# Antibody variants against a Rhodopirellula cytoskeleton assembly control protein

The surface covered by this antibody Fv comprised a polar loop, neighbouring strands and a charged helical segment. It belonged to a cytoskeleton assembly control protein from Rhodopirellula europaea, and the sequence used may be a single domain of it. All structures and binding effects described here were computed, and none was measured.

Target: MTEKKVAKSVDVLDSTKTRTWIDNTGNWGTDGRLVEVRENEIQILKTNGRTCTVPMERLSEADRAYVDSIRAQVSELLFAMASVD

Starting Fv: VH: DVQLQESGPSLVKPSQTLSLTCSVTGDSITSQHWSWIRKFPGNRLEYMGYVLKKGATGYNPSLKSRISITRDTSKNQYYLDLNSVTTEDTATYYCANTDLVYWGQGTLVTVSA VL: DIVLTQSPATLSVTPGNSVSLSCRASQSVRNWLHWYQQKSHESPRLLIKFANQLESGIPSRFSGSGSGTDFTLSINSVETEDFGMYFCQQSFDDPETFGGGTKLEIK

Computed backbone of the complex, before any changes:
Amino acid sequence: MTEKKVAKSVDVLDSTKTRTWIDNTGNWGTDGRLVEVRENEIQILKTNGRTCTVPMERLSEADRAYVDSIRAQVSELLFAMASVD
Amino acid sequence: DVQLQESGPSLVKPSQTLSLTCSVTGDSITSQHWSWIRKFPGNRLEYMGYVLKKGATGYNPSLKSRISITRDTSKNQYYLDLNSVTTEDTATYYCANTDLVYWGQGTLVTVSA
Amino acid sequence: DIVLTQSPATLSVTPGNSVSLSCRASQSVRNWLHWYQQKSHESPRLLIKFANQLESGIPSRFSGSGSGTDFTLSINSVETEDFGMYFCQQSFDDPETFGGGTKLEIK
């Protein structure tokens, strides 16, 4: 029951919303949702059904903050899982 | 003002690695993001890839693992390596910033036996 | 990849007349479409960014319009220094892509 909820909550990346991504020069953008966060890059599932890999360094400040908020949600859930033990 | 200058061989044999240098003056290469573009015979332009201020790279999937973009901040230069070239890689190669505002003059590279 | 189709391939014009160049995208690029001029033996020069924003130092006879999939570069009263190649380029989706170009030549 609680483990089933926690497992579903760890899938935060499966419930991300489509948004407009803009790089830190303002000259590049795309529409898609965050589907994976790696150490130095992310994957975006674009509205055309394809994925792209974007370096963290390319992200605008606002998009970096969004990615960090998703990381924080995942970390918070993982900490809650460890506390149940 | 920012200026870019491509340098390297004008002739490369098939199966070899094409290696080009972009020399940047008027700004540090760590203050901007940089890219390589090429223009094929017949006026087709292709965006090849980029290297960012802190060294992260991104490449056109059409070039797959053949492409590498690197830099040397102490020389204020960044580089293109394109492996396993064929005659279809014959093009004029440009370095530019990622906004495509500052361009080098371009260098023609011919791939021929 | 987003395909940008430019037409016509070649446009012959007498200096002093006005022209329009077309760029059509295979899917929406919103307003992330830019226009470049390339003269013989020169590098590309940015003319218009974000569909309709004139780059600093570019003569006001150049203008751009459109959004989504259909874009137009207009040159009012073409001058002799305007002859050359014109490319559109999109920065909305990776890989960034260019149109095939329009050659503007003297009639």

Numbering runs sequentially along each chain rather than following an antibody scheme. Binder residues are labelled heavy or light. Initially, heavy CDR-H2 lay against target Pro55, Glu57 and Arg58, while light CDR-L3 followed target Asn27 to Asp31. Each variant was compared with its parent, the best design up to that point.

## 1. Heavy Asp99→Ser / light Phe92→Leu

With heavy Asp99→Ser / light Phe92→Leu, the Fv was predicted to bind much worse. In the parent, heavy Asp99 of CDR-H3 hydrogen-bonded to target Thr25 and touched Asn27, while light Phe92 covered target Gly29, Thr30 and Asp31. The variant could not be placed reliably. Serine may have lacked the reach, or leucine the flat face suited to a strand, but their effects were not separable.

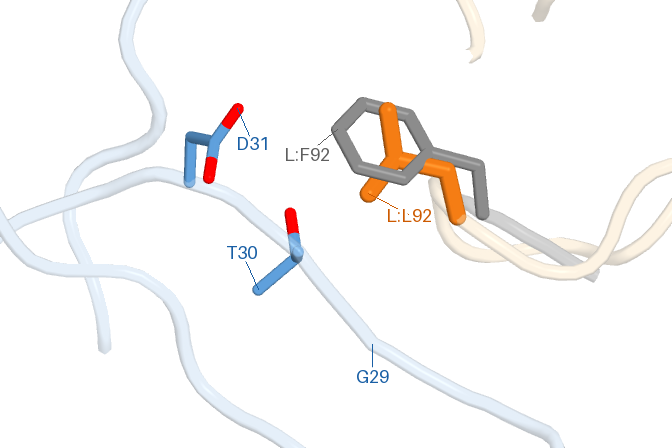
Light Phe92→Leu beside target Gly29, Thr30 and Asp31, with the old side chain gray, the new one orange and the target blue. Here and below, any dashes link polar atoms that lie close in one sampled model; the discussion ignores those that don't recur across predictions.

## 2. Heavy Leu52→His / light Phe92→Gln

Predicted binding after heavy Leu52→His / light Phe92→Gln deteriorated sharply. Heavy Leu52 of CDR-H2 had rested against target Pro55, Glu57 and Arg58, and light Phe92 against the target strand. No dependable binding arrangement emerged. Both mutations made a nonpolar contact polar, so either could have been responsible.

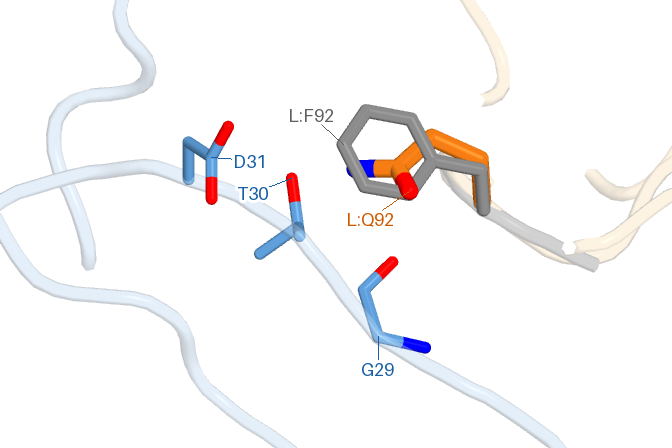
Light Phe92→Gln, overlaid on the parent's pose, near target Gly29, Thr30 and Asp31.

## 3. Heavy Tyr50→Gln / heavy Gly55→Asn

Once the Fv acquired heavy Tyr50→Gln / heavy Gly55→Asn, the complex was expected to be less stable. Heavy Tyr50 had contacted target Pro55 and Arg58, hydrogen-bonding to the latter, whereas heavy Gly55 only grazed target Glu57. The variant's position was uncertain. Losing the ring was a plausible cause, although replacing glycine could also have strained CDR-H2.

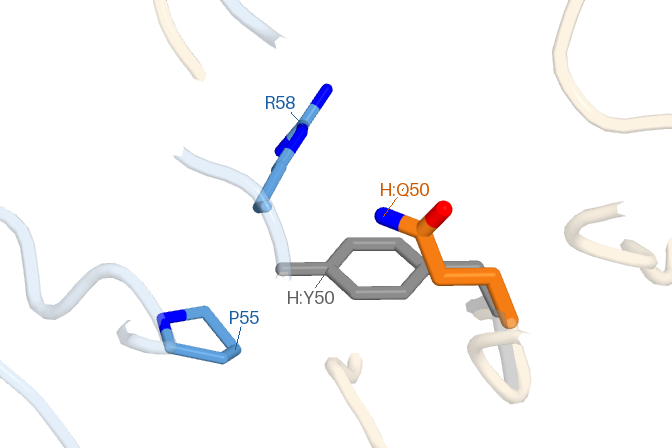
Heavy Tyr50→Gln, superimposed on the parent's pose, with target Pro55 and Arg58.

## 4. Light Ser91→Thr / light Glu96→Pro

When light Ser91→Thr / light Glu96→Pro was introduced, modelled binding improved, and this variant became the parent. Light Thr91 kept serine's hydrogen bonds to the backbone of target Asn27 and Gly29 and added contact with target Trp28. Light Pro96 gave up glutamate's salt bridge to target Arg58 and also met Trp28, as now did heavy Tyr47, Tyr50 and Thr98.

Enclosing the large indole ring apparently outweighed the losses, which also included heavy Asp99's hydrogen bond to target Thr25 and light Phe92's packing against target Gly29 and Thr30. Neither mutation was tested alone on the starting Fv.

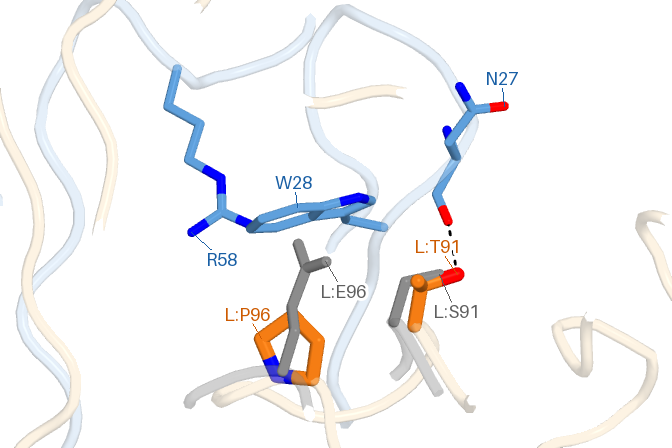
Light Ser91→Thr / light Glu96→Pro with target Asn27, Trp28 and Arg58.

## 5. Light Asp93→Gly

With light Asp93→Gly, the Fv was predicted to bind better, and the mutation was carried forward. The aspartate had formed a salt bridge with target Lys46 and a hydrogen bond to target Thr30. Glycine retained only the backbone hydrogen bond with target Gly29. However, light Phe92 regained its packing against target Gly29 and Thr30, while losing a backbone bond to the latter, and light Asp94 reached target Cys52. Glycine may have let CDR-L3 settle more comfortably along the strand.

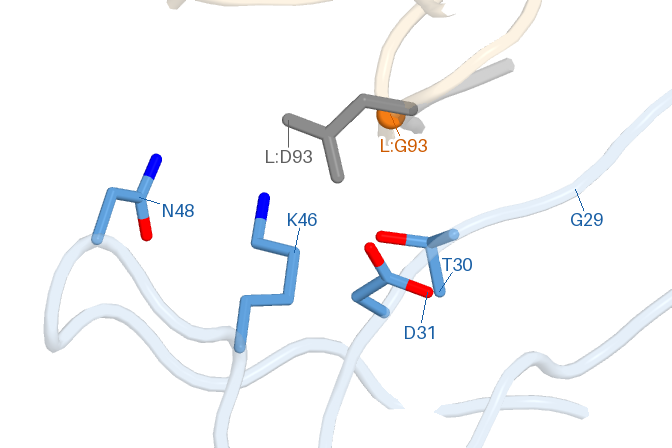
Light Asp93→Gly among target Gly29, Thr30, Asp31, Lys46 and Asn48.

## 6. Heavy Thr98→Ala

Computed binding after heavy Thr98→Ala fell steeply, and the parent was kept. This CDR-H3 threonine had been part of the enclosure around target Trp28. The alanine variant yielded no trustworthy complex, suggesting that a lone methyl group was too small to support the indole or hold the loop's shape.

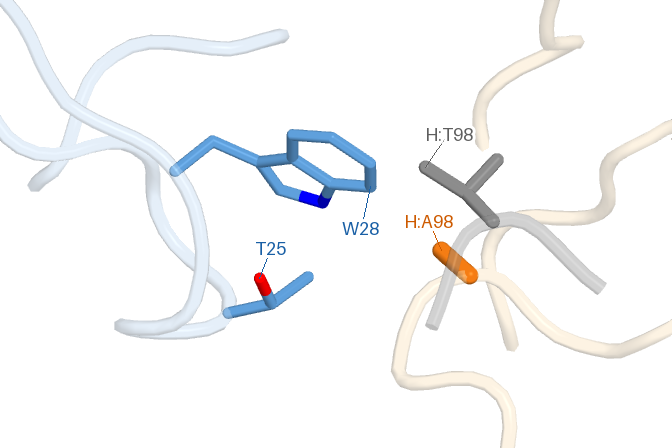
Heavy Thr98→Ala near target Thr25 and Trp28.

## 7. Light Gly93→Ala

Given light Gly93→Ala, the complex was expected to be far less stable. Glycine had bonded to target Gly29 through its backbone, and the variant had no well-defined placement. Simple crowding was an incomplete explanation, since the larger aspartate had fitted earlier. Perhaps any side chain here restricted the loop, a cost that aspartate partly repaid through polar contacts and alanine could not.

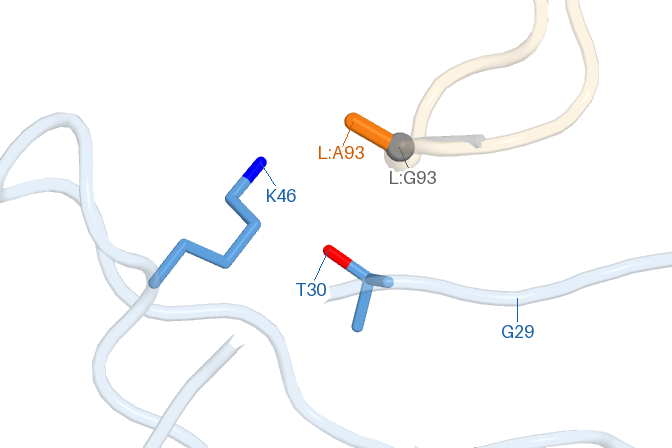
Light Gly93→Ala, laid over the parent's pose, with target Gly29, Thr30 and Lys46.

## 8. Light Pro96→Ala

When light Pro96→Ala was introduced, predicted binding declined. Proline had leaned against target Trp28, but alanine made no consistent target contact. Heavy Tyr50 also lost Trp28, and light Gly93 lost its backbone bond to target Gly29. Proline therefore seemed both to supply nonpolar surface and to brace CDR-L3.

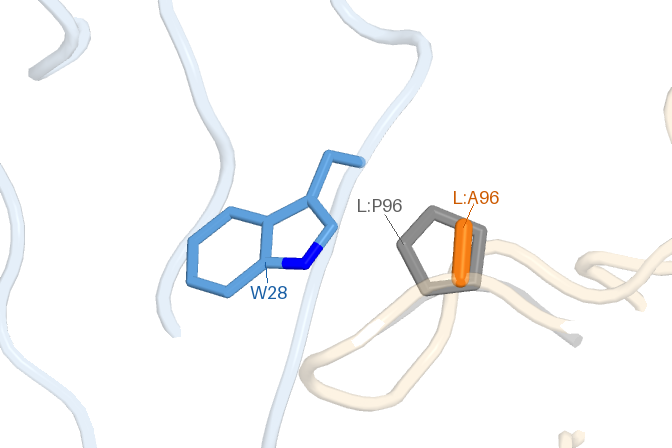
Light Pro96→Ala next to target Trp28.

## 9. Heavy Ala56→Gln

With heavy Ala56→Gln, the Fv was predicted to bind far worse. The alanine had sat against target Pro55 and Glu57, with a backbone hydrogen bond to Glu57. The variant's binding geometry remained unresolved. A long polar side chain probably did not fit where CDR-H2 approached the target so closely.

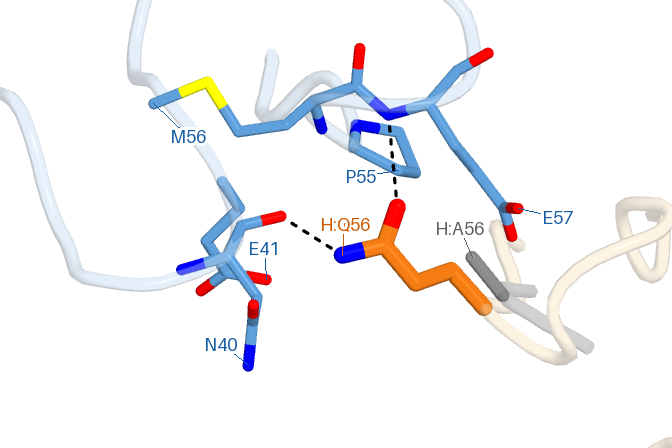
Heavy Ala56→Gln with target Asn40, Glu41, Pro55, Met56 and Glu57.

## 10. Heavy Leu52→Ile

Modelled binding after heavy Leu52→Ile deteriorated greatly. In this parent, leucine lay against target Glu57 and Arg58, and the isoleucine variant could not be positioned with certainty. Because the two residues share size and hydrophobicity, shape was the likely issue: isoleucine branches closer to the backbone.

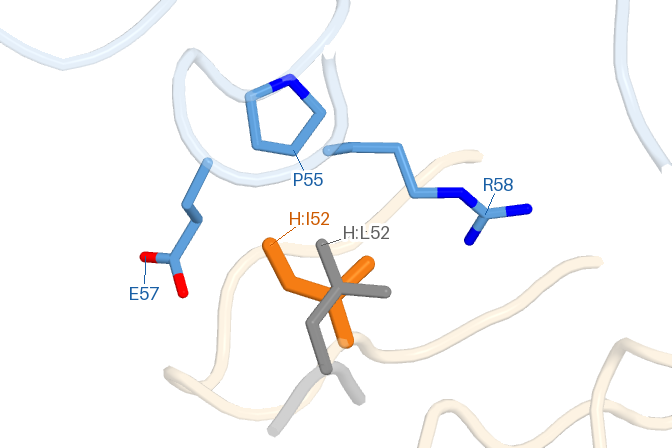
Heavy Leu52→Ile beside target Pro55, Glu57 and Arg58.

## 11. Heavy Gly55→Tyr / light Asp94→Leu

Once the Fv carried heavy Gly55→Tyr / light Asp94→Leu, the computed complex was much less stable. Heavy Gly55 had been at the fringe of target Glu57, while light Asp94 made a backbone hydrogen bond to target Lys46 and touched Cys52. No reliable arrangement was found. Tyrosine may have distorted CDR-H2, or leucine may have suited the basic surroundings less well than aspartate.

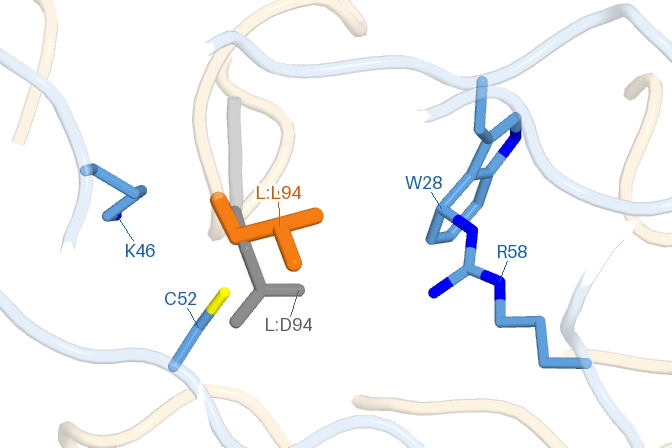
Light Asp94→Leu, overlaid on the parent's pose, with target Trp28, Lys46, Cys52 and Arg58.

## 12. Heavy Leu52→Tyr / light Gln27→Arg

When heavy Leu52→Tyr / light Gln27→Arg was introduced, predicted binding dropped sharply. The tyrosine kept leucine's contacts with target Glu57 and Arg58 and added a hydrogen bond to target Asp23. The arginine, in CDR-L1, rested on target Asn48, which glutamine had only brushed. Light Gly93, however, lost its backbone bond to target Gly29. The contacts did not readily explain so large a decline, and neither mutation could be singled out.

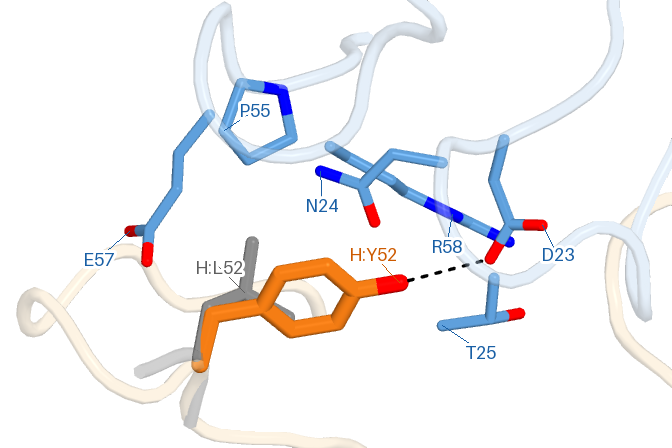
Heavy Leu52→Tyr with target Asp23, Asn24, Thr25, Pro55, Glu57 and Arg58.

## 13. Light Phe50→Val

With light Phe50→Val, the Fv was expected to bind much worse. Valine in CDR-L2 still touched target Asn27, as phenylalanine had, and light Trp32 gained a hydrogen bond to the backbone of target Gly26. Farther away, heavy Tyr50 lost target Trp28 and Pro55, and heavy Ala56 lost its bond to target Glu57. The smaller side chain may have allowed the Fv to shift, loosening the heavy chain's hold.

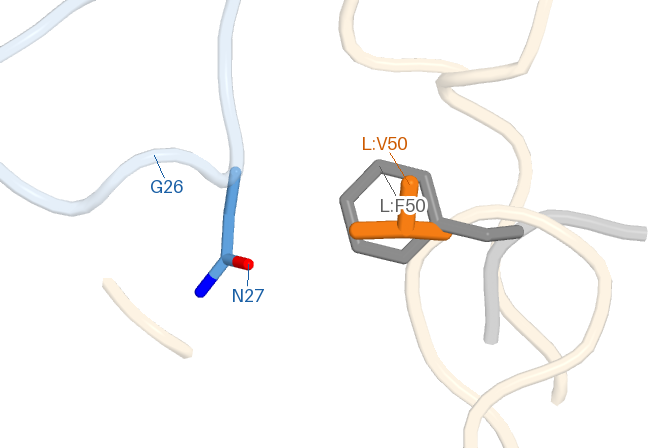
Light Phe50→Val near target Gly26 and Asn27.

## 14. Light Trp32→Phe

Predicted binding after light Trp32→Phe improved, making this variant the new parent. Both CDR-L1 rings contacted target Ile22, Asn27 and Trp28, so the contacts did not account for the gain. The smaller ring may simply have fitted the same surface more easily.

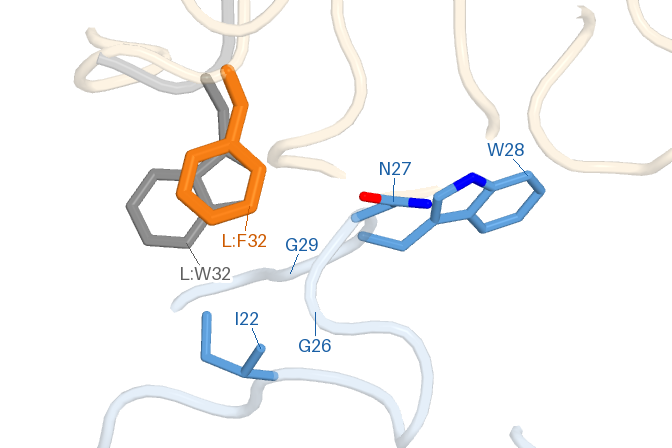
Light Trp32→Phe with target Ile22, Gly26, Asn27, Trp28 and Gly29.

## 15. Heavy Tyr50→Phe

Given heavy Tyr50→Phe, the modelled complex was far less stable. Phenylalanine still lay against target Pro55 and Arg58, but the hydrogen bond to Arg58 and the contact with target Trp28 disappeared. As only the hydroxyl was removed, that group probably both bonded to the arginine and positioned the ring.

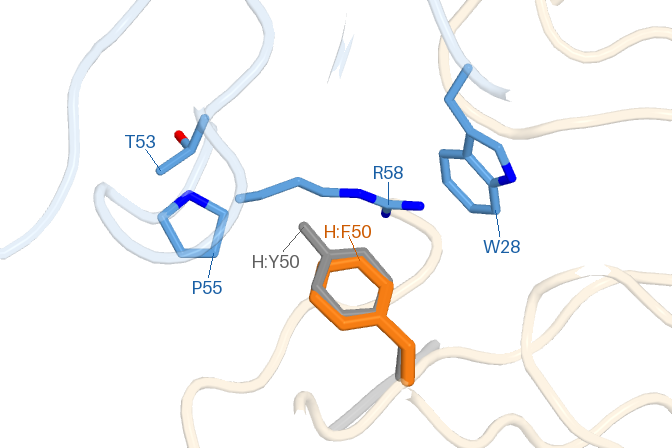
Heavy Tyr50→Phe with target Trp28, Thr53, Pro55 and Arg58.

## The resulting design

Variant 14 was the best overall, with a confidently modelled interface and much better predicted binding than the starting Fv. It carried light Trp32→Phe / Ser91→Thr / Asp93→Gly / Glu96→Pro and an unchanged heavy chain.

Final Fv: VH: DVQLQESGPSLVKPSQTLSLTCSVTGDSITSQHWSWIRKFPGNRLEYMGYVLKKGATGYNPSLKSRISITRDTSKNQYYLDLNSVTTEDTATYYCANTDLVYWGQGTLVTVSA VL: DIVLTQSPATLSVTPGNSVSLSCRASQSVRNFLHWYQQKSHESPRLLIKFANQLESGIPSRFSGSGSGTDFTLSINSVETEDFGMYFCQQTFGDPPTFGGGTKLEIK

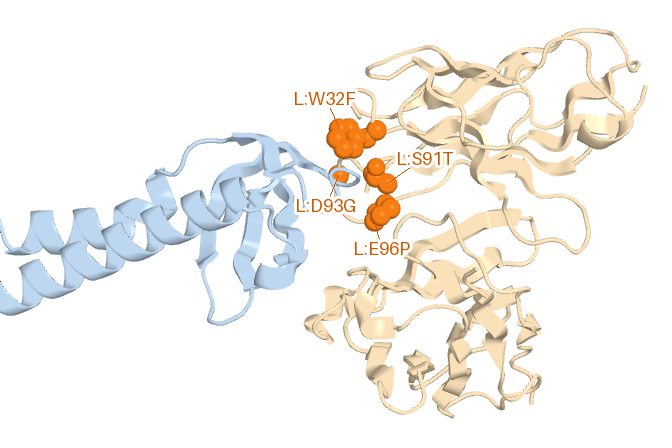
The whole final complex, with the target pale blue, the binder pale orange and side chains that differ from the start as orange spheres.

## What this target wants from a binder

The predictions favored enclosing target Trp28 with heavy Tyr47, Tyr50 and Thr98 and light Phe32, Thr91 and Pro96. Along the adjoining strand, they favored backbone pairing with target Gly29 through light Thr91 and Gly93, with glycine preferred over aspartate or alanine. Light Phe92 covered that strand and light Arg30 paired with target Asp31, though neither was tested in isolation. Beside target Asn27, light position 50 did better with phenylalanine than valine.

At target Pro55, Glu57 and Arg58, the models favored a tyrosine with its hydroxyl at heavy 50, leucine at heavy 52 and a small residue at heavy 56. They argued against trimming the side chains at heavy 98 or light 96, and no variant that altered CDR-H2 was predicted to help. The salt bridges from light positions 93 and 96 proved expendable in the models, which appeared to reward close fit around the target's tryptophan and strand more than charge pairing.